Q: The target is a TlpA family protein disulfide reductase from Mucilaginibacter segetis.

Target sequence: MLKGRNIKTDYSKNQYTLINFWASYCVPCRQENADLRQLYDKYKNKGFNIVSISIDENKDYWRQASRQDSIPWLNIAELTEQQGSKNIKNFAVKIIPSNYLIDSKGRIIAKDVSFTDLKKQVSENIE

Starting binder: SEETMKLIRKRLEKVVLLIPIIKFLEDNDPKEYRKFVTKIAKQLRKNLSRDTGLPVEVKFKLPKGKIIFFFKIGGVDYQFIILLN

Modelled complex:
Amino acid sequence: MLKGRNIKTDYSKNQYTLINFWASYCVPCRQENADLRQLYDKYKNKGFNIVSISIDENKDYWRQASRQDSIPWLNIAELTEQQGSKNIKNFAVKIIPSNYLIDSKGRIIAKDVSFTDLKKQVSENIE
Amino acid sequence: SEETMKLIRKRLEKVVLLIPIIKFLEDNDPKEYRKFVTKIAKQLRKNLSRDTGLPVEVKFKLPKGKIIFFFKIGGVDYQFIILLN
């Protein structure tokens, strides 16, 4: 079950939660952060949440990129500490960028969803 | 484009199937490791050129435990990271 997989978020609080795997040096990840910011700002109190997990091994690069991209949601640099790659392993992540869209019951309903499809899902299905 | 990203990801999913061999080469034979990834990059260029009908360049970097692929397709840049561990 994803609920206990080292992400301390209550999926039942949101209709959709996007788990987003990124890196400071991943150019397409950086470009998507701006789009995600706009979607998050619009729907963050309407049932949409984002959790980002960085594969950065350098905390300073991760922190600088996070500030530059103005990331306002929960954002974890998993490989900078002893606990390492818990979520990376739990989600079997092999390719970056990648993501998982999760419903209120903690079920994965989409993998590697495009921003266009994510925006459509959120805007059409959140009341 | 998001369509191009999907095409690249689909091709890279086949590279993921090769991870056990790639990791073995990284650990045991650095010269063959680079040669093998070079062959993968050439095949990716060929396949993506066919998929898109556009000019394709593929380059890579080999930091420990990862392959960073850089694609230029029709003049647009794309980047993906393969995690070997």

A: Every structure and effect described here is computed rather than measured, and comes from comparing predicted interfaces.

Q: The first mutant carries Leu12Lys and Lys66Asn. What do those edits do?

A: Binder Leu12, in the first helix, grazes target Ile95, while Lys66, in the second strand, forms a salt bridge with target Glu57. Predicted binding is much weaker. No reliable pose emerges, so the cause is uncertain: it could be the loss of the bridge, a new charge beside a hydrophobic residue, or both. The starting binder remains the baseline.

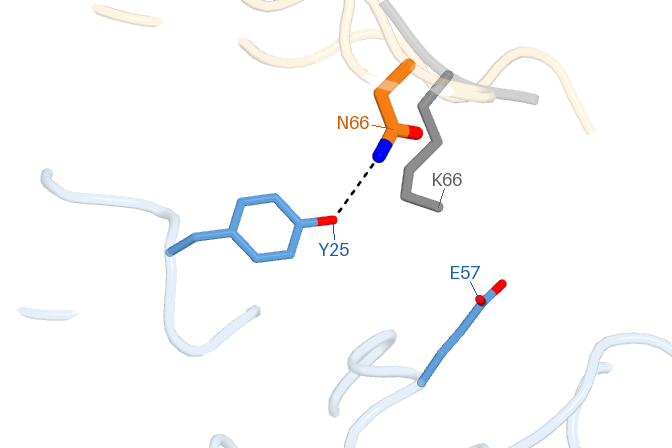
Lys66Asn is shown with target Tyr25 and Glu57, with the old side chain gray, the new one orange and target residues blue. Only one of the repeated predictions is pictured each time, with dashes for its possible hydrogen bonds; only those that persist from model to model count as bonds in the text.

Q: What about Gln79Lys with Phe80Ile, in the binder's third strand?

A: Gln79 hydrogen-bonds to the backbone of target Tyr25 and Val27 and rests against Cys26 and Pro28. Phe80 covers target Ile95 and Pro97. The pair is predicted to be very damaging, and the binder has no clear placement. Lysine cannot accept hydrogen bonds as an amide can, and isoleucine offers less surface than a ring; either may matter.

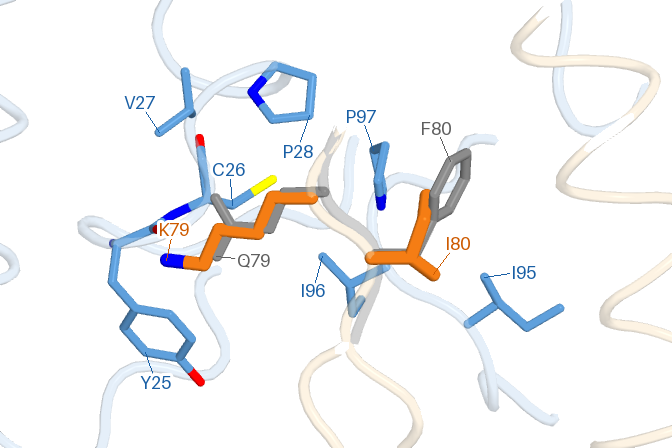
Gln79Lys and Phe80Ile are overlaid on the baseline pose near target Tyr25, Pro28, Ile95 and Pro97.

Q: How do Glu13Leu and Leu83Phe fare?

A: Binder Glu13 sits near the like-charged target Asp112. Leu83 nestles among target Ile55, Val93, Lys94 and Ile96, with a backbone hydrogen bond to Lys94. Predicted binding is weaker. Leu13 only brushes target Ile95, and Phe83 keeps the backbone bond but lies against target Ile88 and Lys94. The ring probably fits poorly into the hollow that leucine fills.

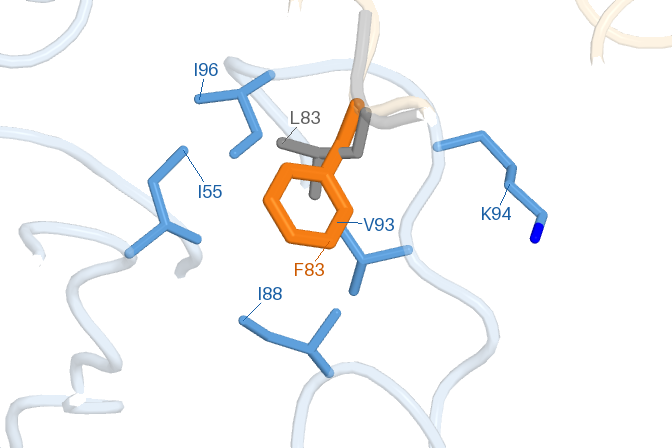
Leu83Phe appears among target Ile55, Ile88, Val93, Lys94 and Ile96.

Q: And Glu2Gln together with Leu12Glu?

A: Binder Glu2 touches and hydrogen-bonds to target Ser114 and Thr116, including the latter's backbone, while Leu12 just reaches target Ile95. These edits are predicted to be very harmful. Without a dependable pose, contacts cannot say why, though an amide generally accepts hydrogen bonds less strongly than a carboxylate.

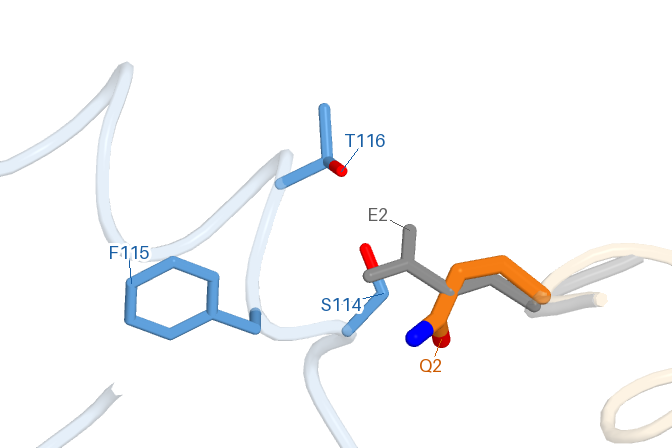
Glu2Gln is overlaid on the baseline pose beside target Ser114, Phe115 and Thr116.

Q: What happens with Glu2Leu and Glu13Asp?

A: These replace the binder glutamates bonded to target Ser114 and Thr116 and lying near target Asp112, respectively. The mutant shows weaker predicted binding. Leu2 merely touches target Ser114, and Asp13 grazes target Ile95. The pose shifts, breaking binder Lys6's salt bridge to target Asp117 and the hydrogen bonds from binder Gln79 and Asn85 to target Tyr25 and Lys94. Losing the helix's polar anchor may permit that slip.

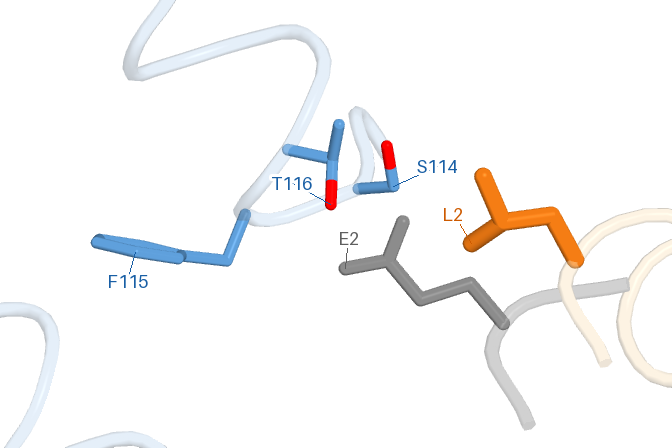
Glu2Leu is drawn with target Ser114, Phe115 and Thr116.

Q: Suppose the binder takes Gln79Phe and Ile81Thr?

A: Gln79 bonds to the target backbone at Tyr25 and Val27. Ile81 presses against target Tyr25, Cys26 and Ile96, pairing backbones with Ile96. The combination is predicted to be harmful. The binder docks differently, with Phe79 against the target's first three residues and backbone-bonded to its Leu2 and Gly4, and Thr81 paired with target Ile7. Removing both an amide and hydrophobic surface plausibly makes the original site less attractive.

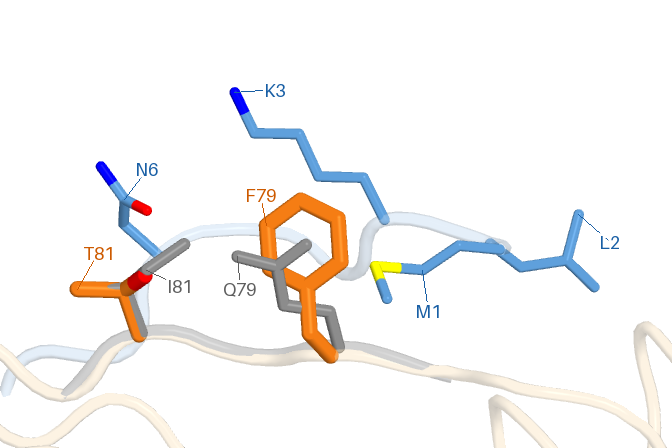
Gln79Phe and Ile81Thr are shown near target Met1, Leu2, Lys3 and Asn6, with the baseline overlaid on the mutant's pose.

Q: What comes of Glu2Asn with Leu12Tyr?

A: In the baseline, Glu2 bonds to target Ser114 and Thr116, and Leu12 skims target Ile95. Predicted binding becomes far weaker, with no trustworthy pose. Asparagine may be too short to make those bonds, or tyrosine too bulky for its place.

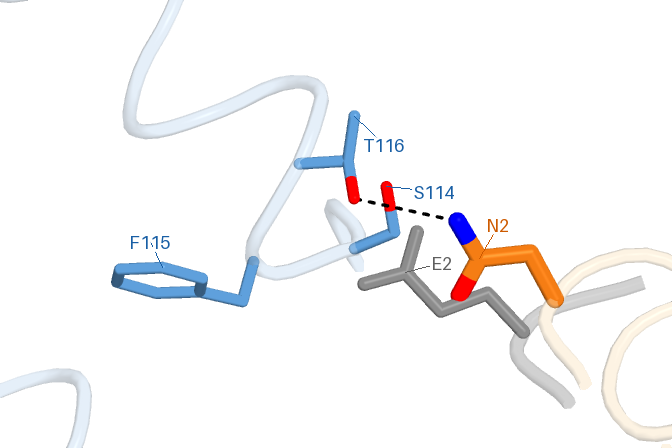
Glu2Asn appears beside target Ser114, Phe115 and Thr116.

Q: Glu13Arg and Leu83Lys both bring positive charge. What is their effect?

A: Binder Glu13 neighbors target Asp112, and Leu83 fills the hollow lined by target Ile55, Val93 and Ile96. This mutant is predicted to be damaging. It adopts another pose, where Arg13 and Lys83 lightly touch target Ile7 and Asn6. Burying lysine in the hollow would probably be costly, which could mask any benefit of arginine near the aspartate.

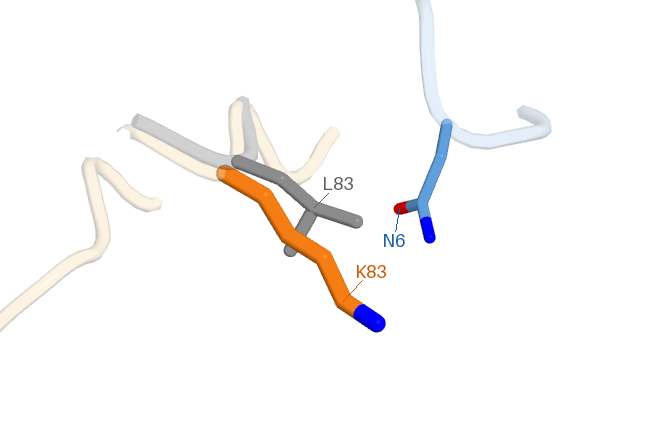
Leu83Lys is shown near target Asn6, with the baseline overlaid on the mutant's pose.

Q: How about Glu2Asp and Phe80Trp?

A: Binder Glu2 reaches target Ser114 and Thr116, while Phe80 lies on target Ile95 and Pro97. Although both edits keep the chemical class, predicted binding is weaker. The binder relocates, leaving Asp2 without a lasting partner and Trp80 against target Gly4 and Ile7. Side-chain size seems to matter at one or both positions.

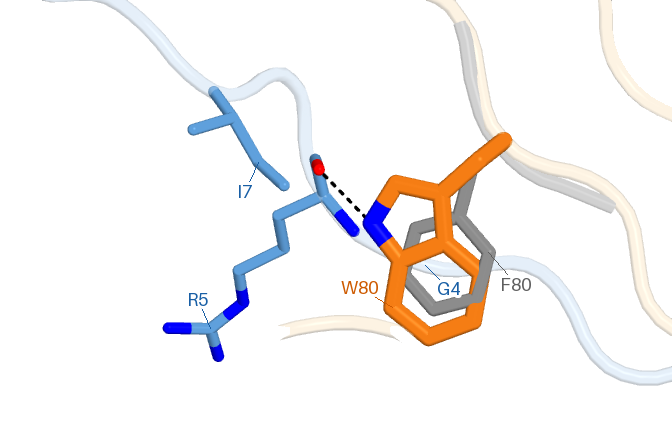
Phe80Trp is shown with target Gly4, Arg5 and Ile7, with the baseline overlaid on the mutant's pose.

Q: What do Glu13Tyr and Gly65Asp do?

A: Binder Glu13 lies close to the negative target Asp112, and Gly65, in a loop, makes no persistent target contact. Predicted binding is stronger, and both edits enter the baseline. Tyr13 rests on target Ile95 and hydrogen-bonds to target Lys111, while Asp65 has no steady partner there. Trading repulsion for packing and a hydrogen bond is the likely explanation, though no mutant separates the two edits.

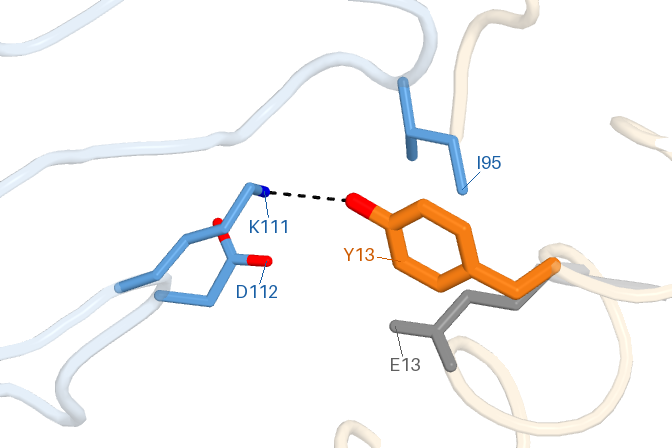
Glu13Tyr is drawn with target Ile95, Lys111 and Asp112.

Q: On that baseline, what about Glu2Thr and Ile81Trp?

A: Binder Glu2 still bonds to target Ser114 and Thr116, and Ile81 sits among target Tyr25, Cys26 and Ile96. Together the edits are predicted to be highly damaging. No convincing pose results. Tryptophan may overcrowd the middle of the interface, and threonine may lack glutamate's reach.

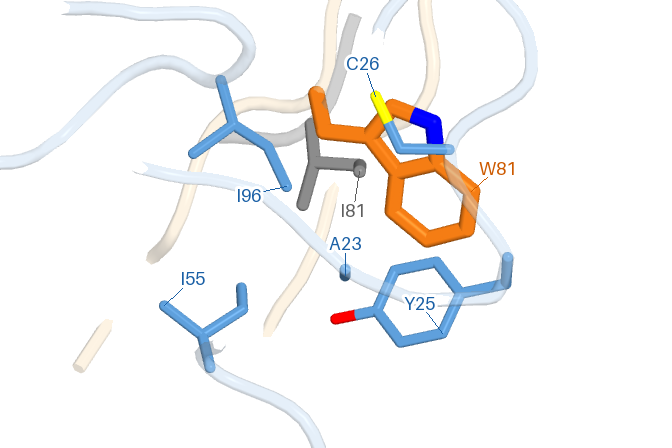
Ile81Trp appears with target Ala23, Tyr25, Cys26, Ile55 and Ile96.

Q: And Arg9Gln with Ile81Leu?

A: Binder Arg9 forms a salt bridge with target Asp112 and a hydrogen bond to the backbone of target Pro97. Ile81 touches target Tyr25, Cys26 and Ile96. Here predicted binding is weaker. Gln9 still touches Asp112 but makes neither polar link, and Leu81 loses Cys26 while keeping its other contacts. Lost charge pairing and altered branching could each contribute.

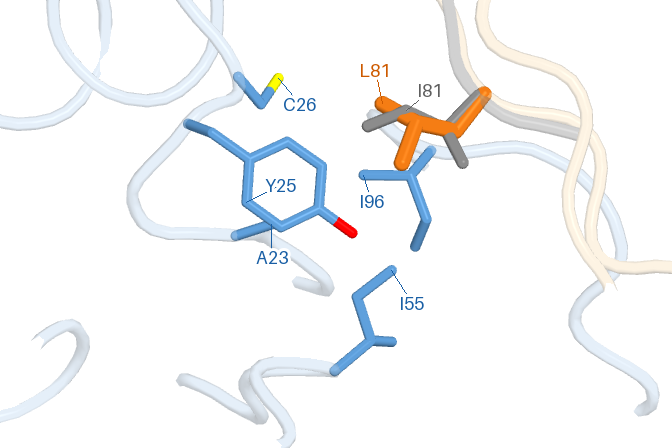
Ile81Leu is shown among target Ala23, Tyr25, Cys26, Ile55 and Ile96.

Q: How does the mutant with Glu2Ala and Leu83Trp compare?

A: Glu2 ties the binder's helix to target Ser114 and Thr116, and Leu83 occupies the hollow by target Ile55 and Val93. Its predicted binding is far weaker. In a different pose, Ala2 has no stable contact and Trp83 lies against target Asn6. Alanine cannot make the side-chain hydrogen bonds, and tryptophan is probably too large for the hollow.

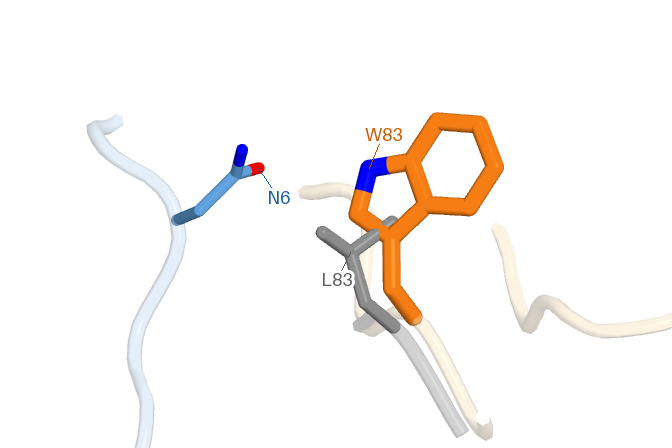
Leu83Trp is shown beside target Asn6, with the baseline overlaid on the mutant's pose.

Q: What about Arg11Tyr and Leu17Glu, in the binder's first helix?

A: Neither Arg11 nor Leu17 consistently touches the target. The pair is predicted to be highly advantageous, and both edits join the baseline. The new residues make no steady target contact either, so contacts do not explain the gain. An effect on the binder's own fold is conceivable, and either edit could be responsible.

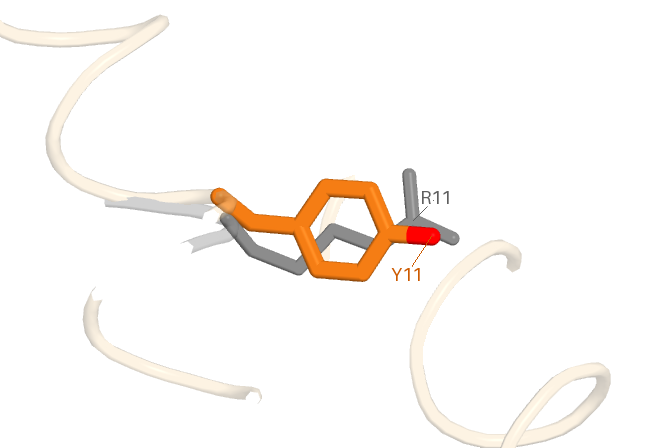
Arg11Tyr is shown with no target residue near enough to draw.

Q: From there, what do Ile81Thr and Ile82Leu do?

A: Binder Ile81 contacts target Tyr25, Cys26 and Ile96, and Ile82 leans on target Ile95. Much weaker binding is predicted. Thr81 keeps only the backbone bond to Ile96, Leu82 just skims target Lys94 and Ile95, and binder Leu83 loses its packing against Ile96. This suggests that backbone pairing needs well-fitted hydrophobic side chains around it.

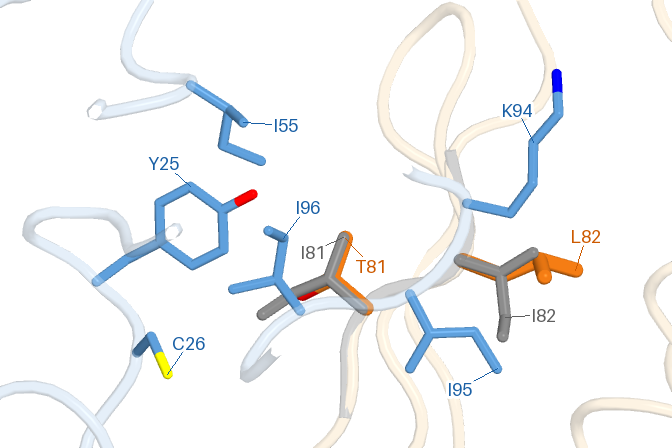
Ile81Thr and Ile82Leu appear with target Tyr25, Cys26, Ile55, Lys94, Ile95 and Ile96.

Q: What happens with Phe80Tyr and Leu83Trp?

A: Binder Phe80 covers target Ile95 and Pro97, and Leu83 meets target Ile55, Val93, Lys94 and Ile96. These edits are predicted to be harmful. Tyr80 keeps both contacts, and Trp83 keeps its backbone bond, but its ring lies against target Leu79 and Ile88 instead. Binder Glu2 and Gln79 lose their bonds to the backbones of target Thr116 and Tyr25, and binder Glu2 and Asp65 approach the like-charged target Asp117 and Glu57. An oversized ring may be nudging the whole interface.

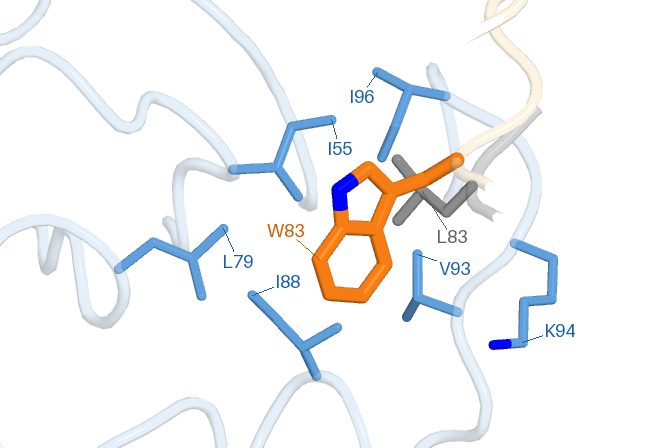
Leu83Trp is drawn with target Ile55, Leu79, Ile88, Val93, Lys94 and Ile96.

Q: And Leu12Phe with Phe80Leu?

A: Binder Leu12 grazes target Ile95, while Phe80 spans that residue and target Pro97. Predicted binding is much weaker. Both new side chains rest on Ile95, but Leu80 misses Pro97, which binder Met5 now touches, and binder Ile82 loses Ile95. Moving the ring from strand to helix may disturb how the two fit around that residue.

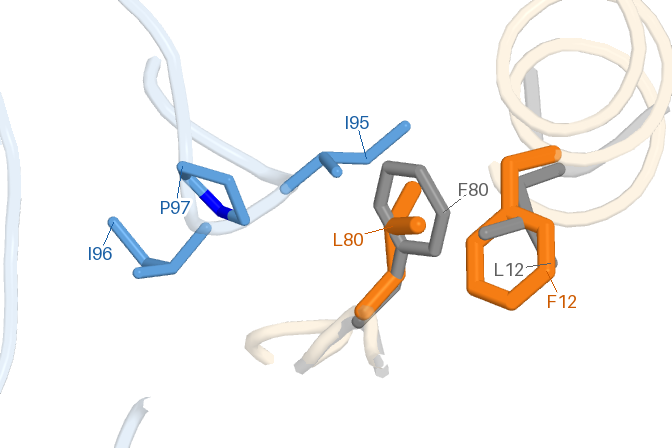
Phe80Leu and Leu12Phe are shown with target Ile95, Ile96 and Pro97.

Q: Which design comes out best overall?

A: It is the baseline carrying Arg11Tyr, Glu13Tyr, Leu17Glu and Gly65Asp. Its predicted binding is far stronger than the starting binder's, and its interface is modelled with confidence. There, binder Tyr13 hydrogen-bonds to target Asp112 as well as Lys111.

Final binder: SEETMKLIRKYLYKVVELIPIIKFLEDNDPKEYRKFVTKIAKQLRKNLSRDTGLPVEVKFKLPKDKIIFFFKIGGVDYQFIILLN

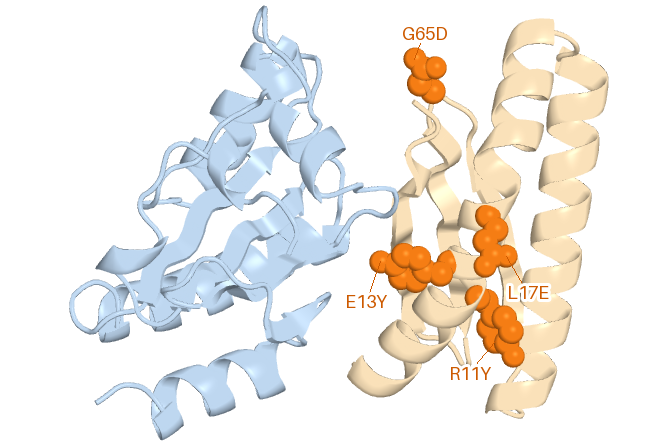
The whole complex is shown with the target pale blue, the binder pale orange and side chains that differ from the start as orange spheres.

Q: What does this target want from a binder?

A: The predictions favor a strand that pairs with the backbone of target Lys94 and Ile96 and carries closely fitted side chains. On the binder, that means an amide at Gln79, a ring at Phe80, branched hydrophobic residues at Ile81 and Ile82, and Leu83 in the hollow by target Ile55.

On the binder's helix, they favor Glu2 reaching target Ser114 and Thr116, Arg9 pairing with target Asp112, and a neutral, hydrogen-bonding ring at Tyr13. Binder Lys66 adds a salt bridge to target Glu57. The Tyr11 and Glu17 pair shows that binder positions outside the interface can matter too.

They disfavor large rings or lysine at binder position 83, and every mutant replacing Glu2, Gln79, Phe80, Ile81 or even the lightly engaged Leu12 has weaker predicted binding. Because the edits come in pairs, each single-position preference remains an inference.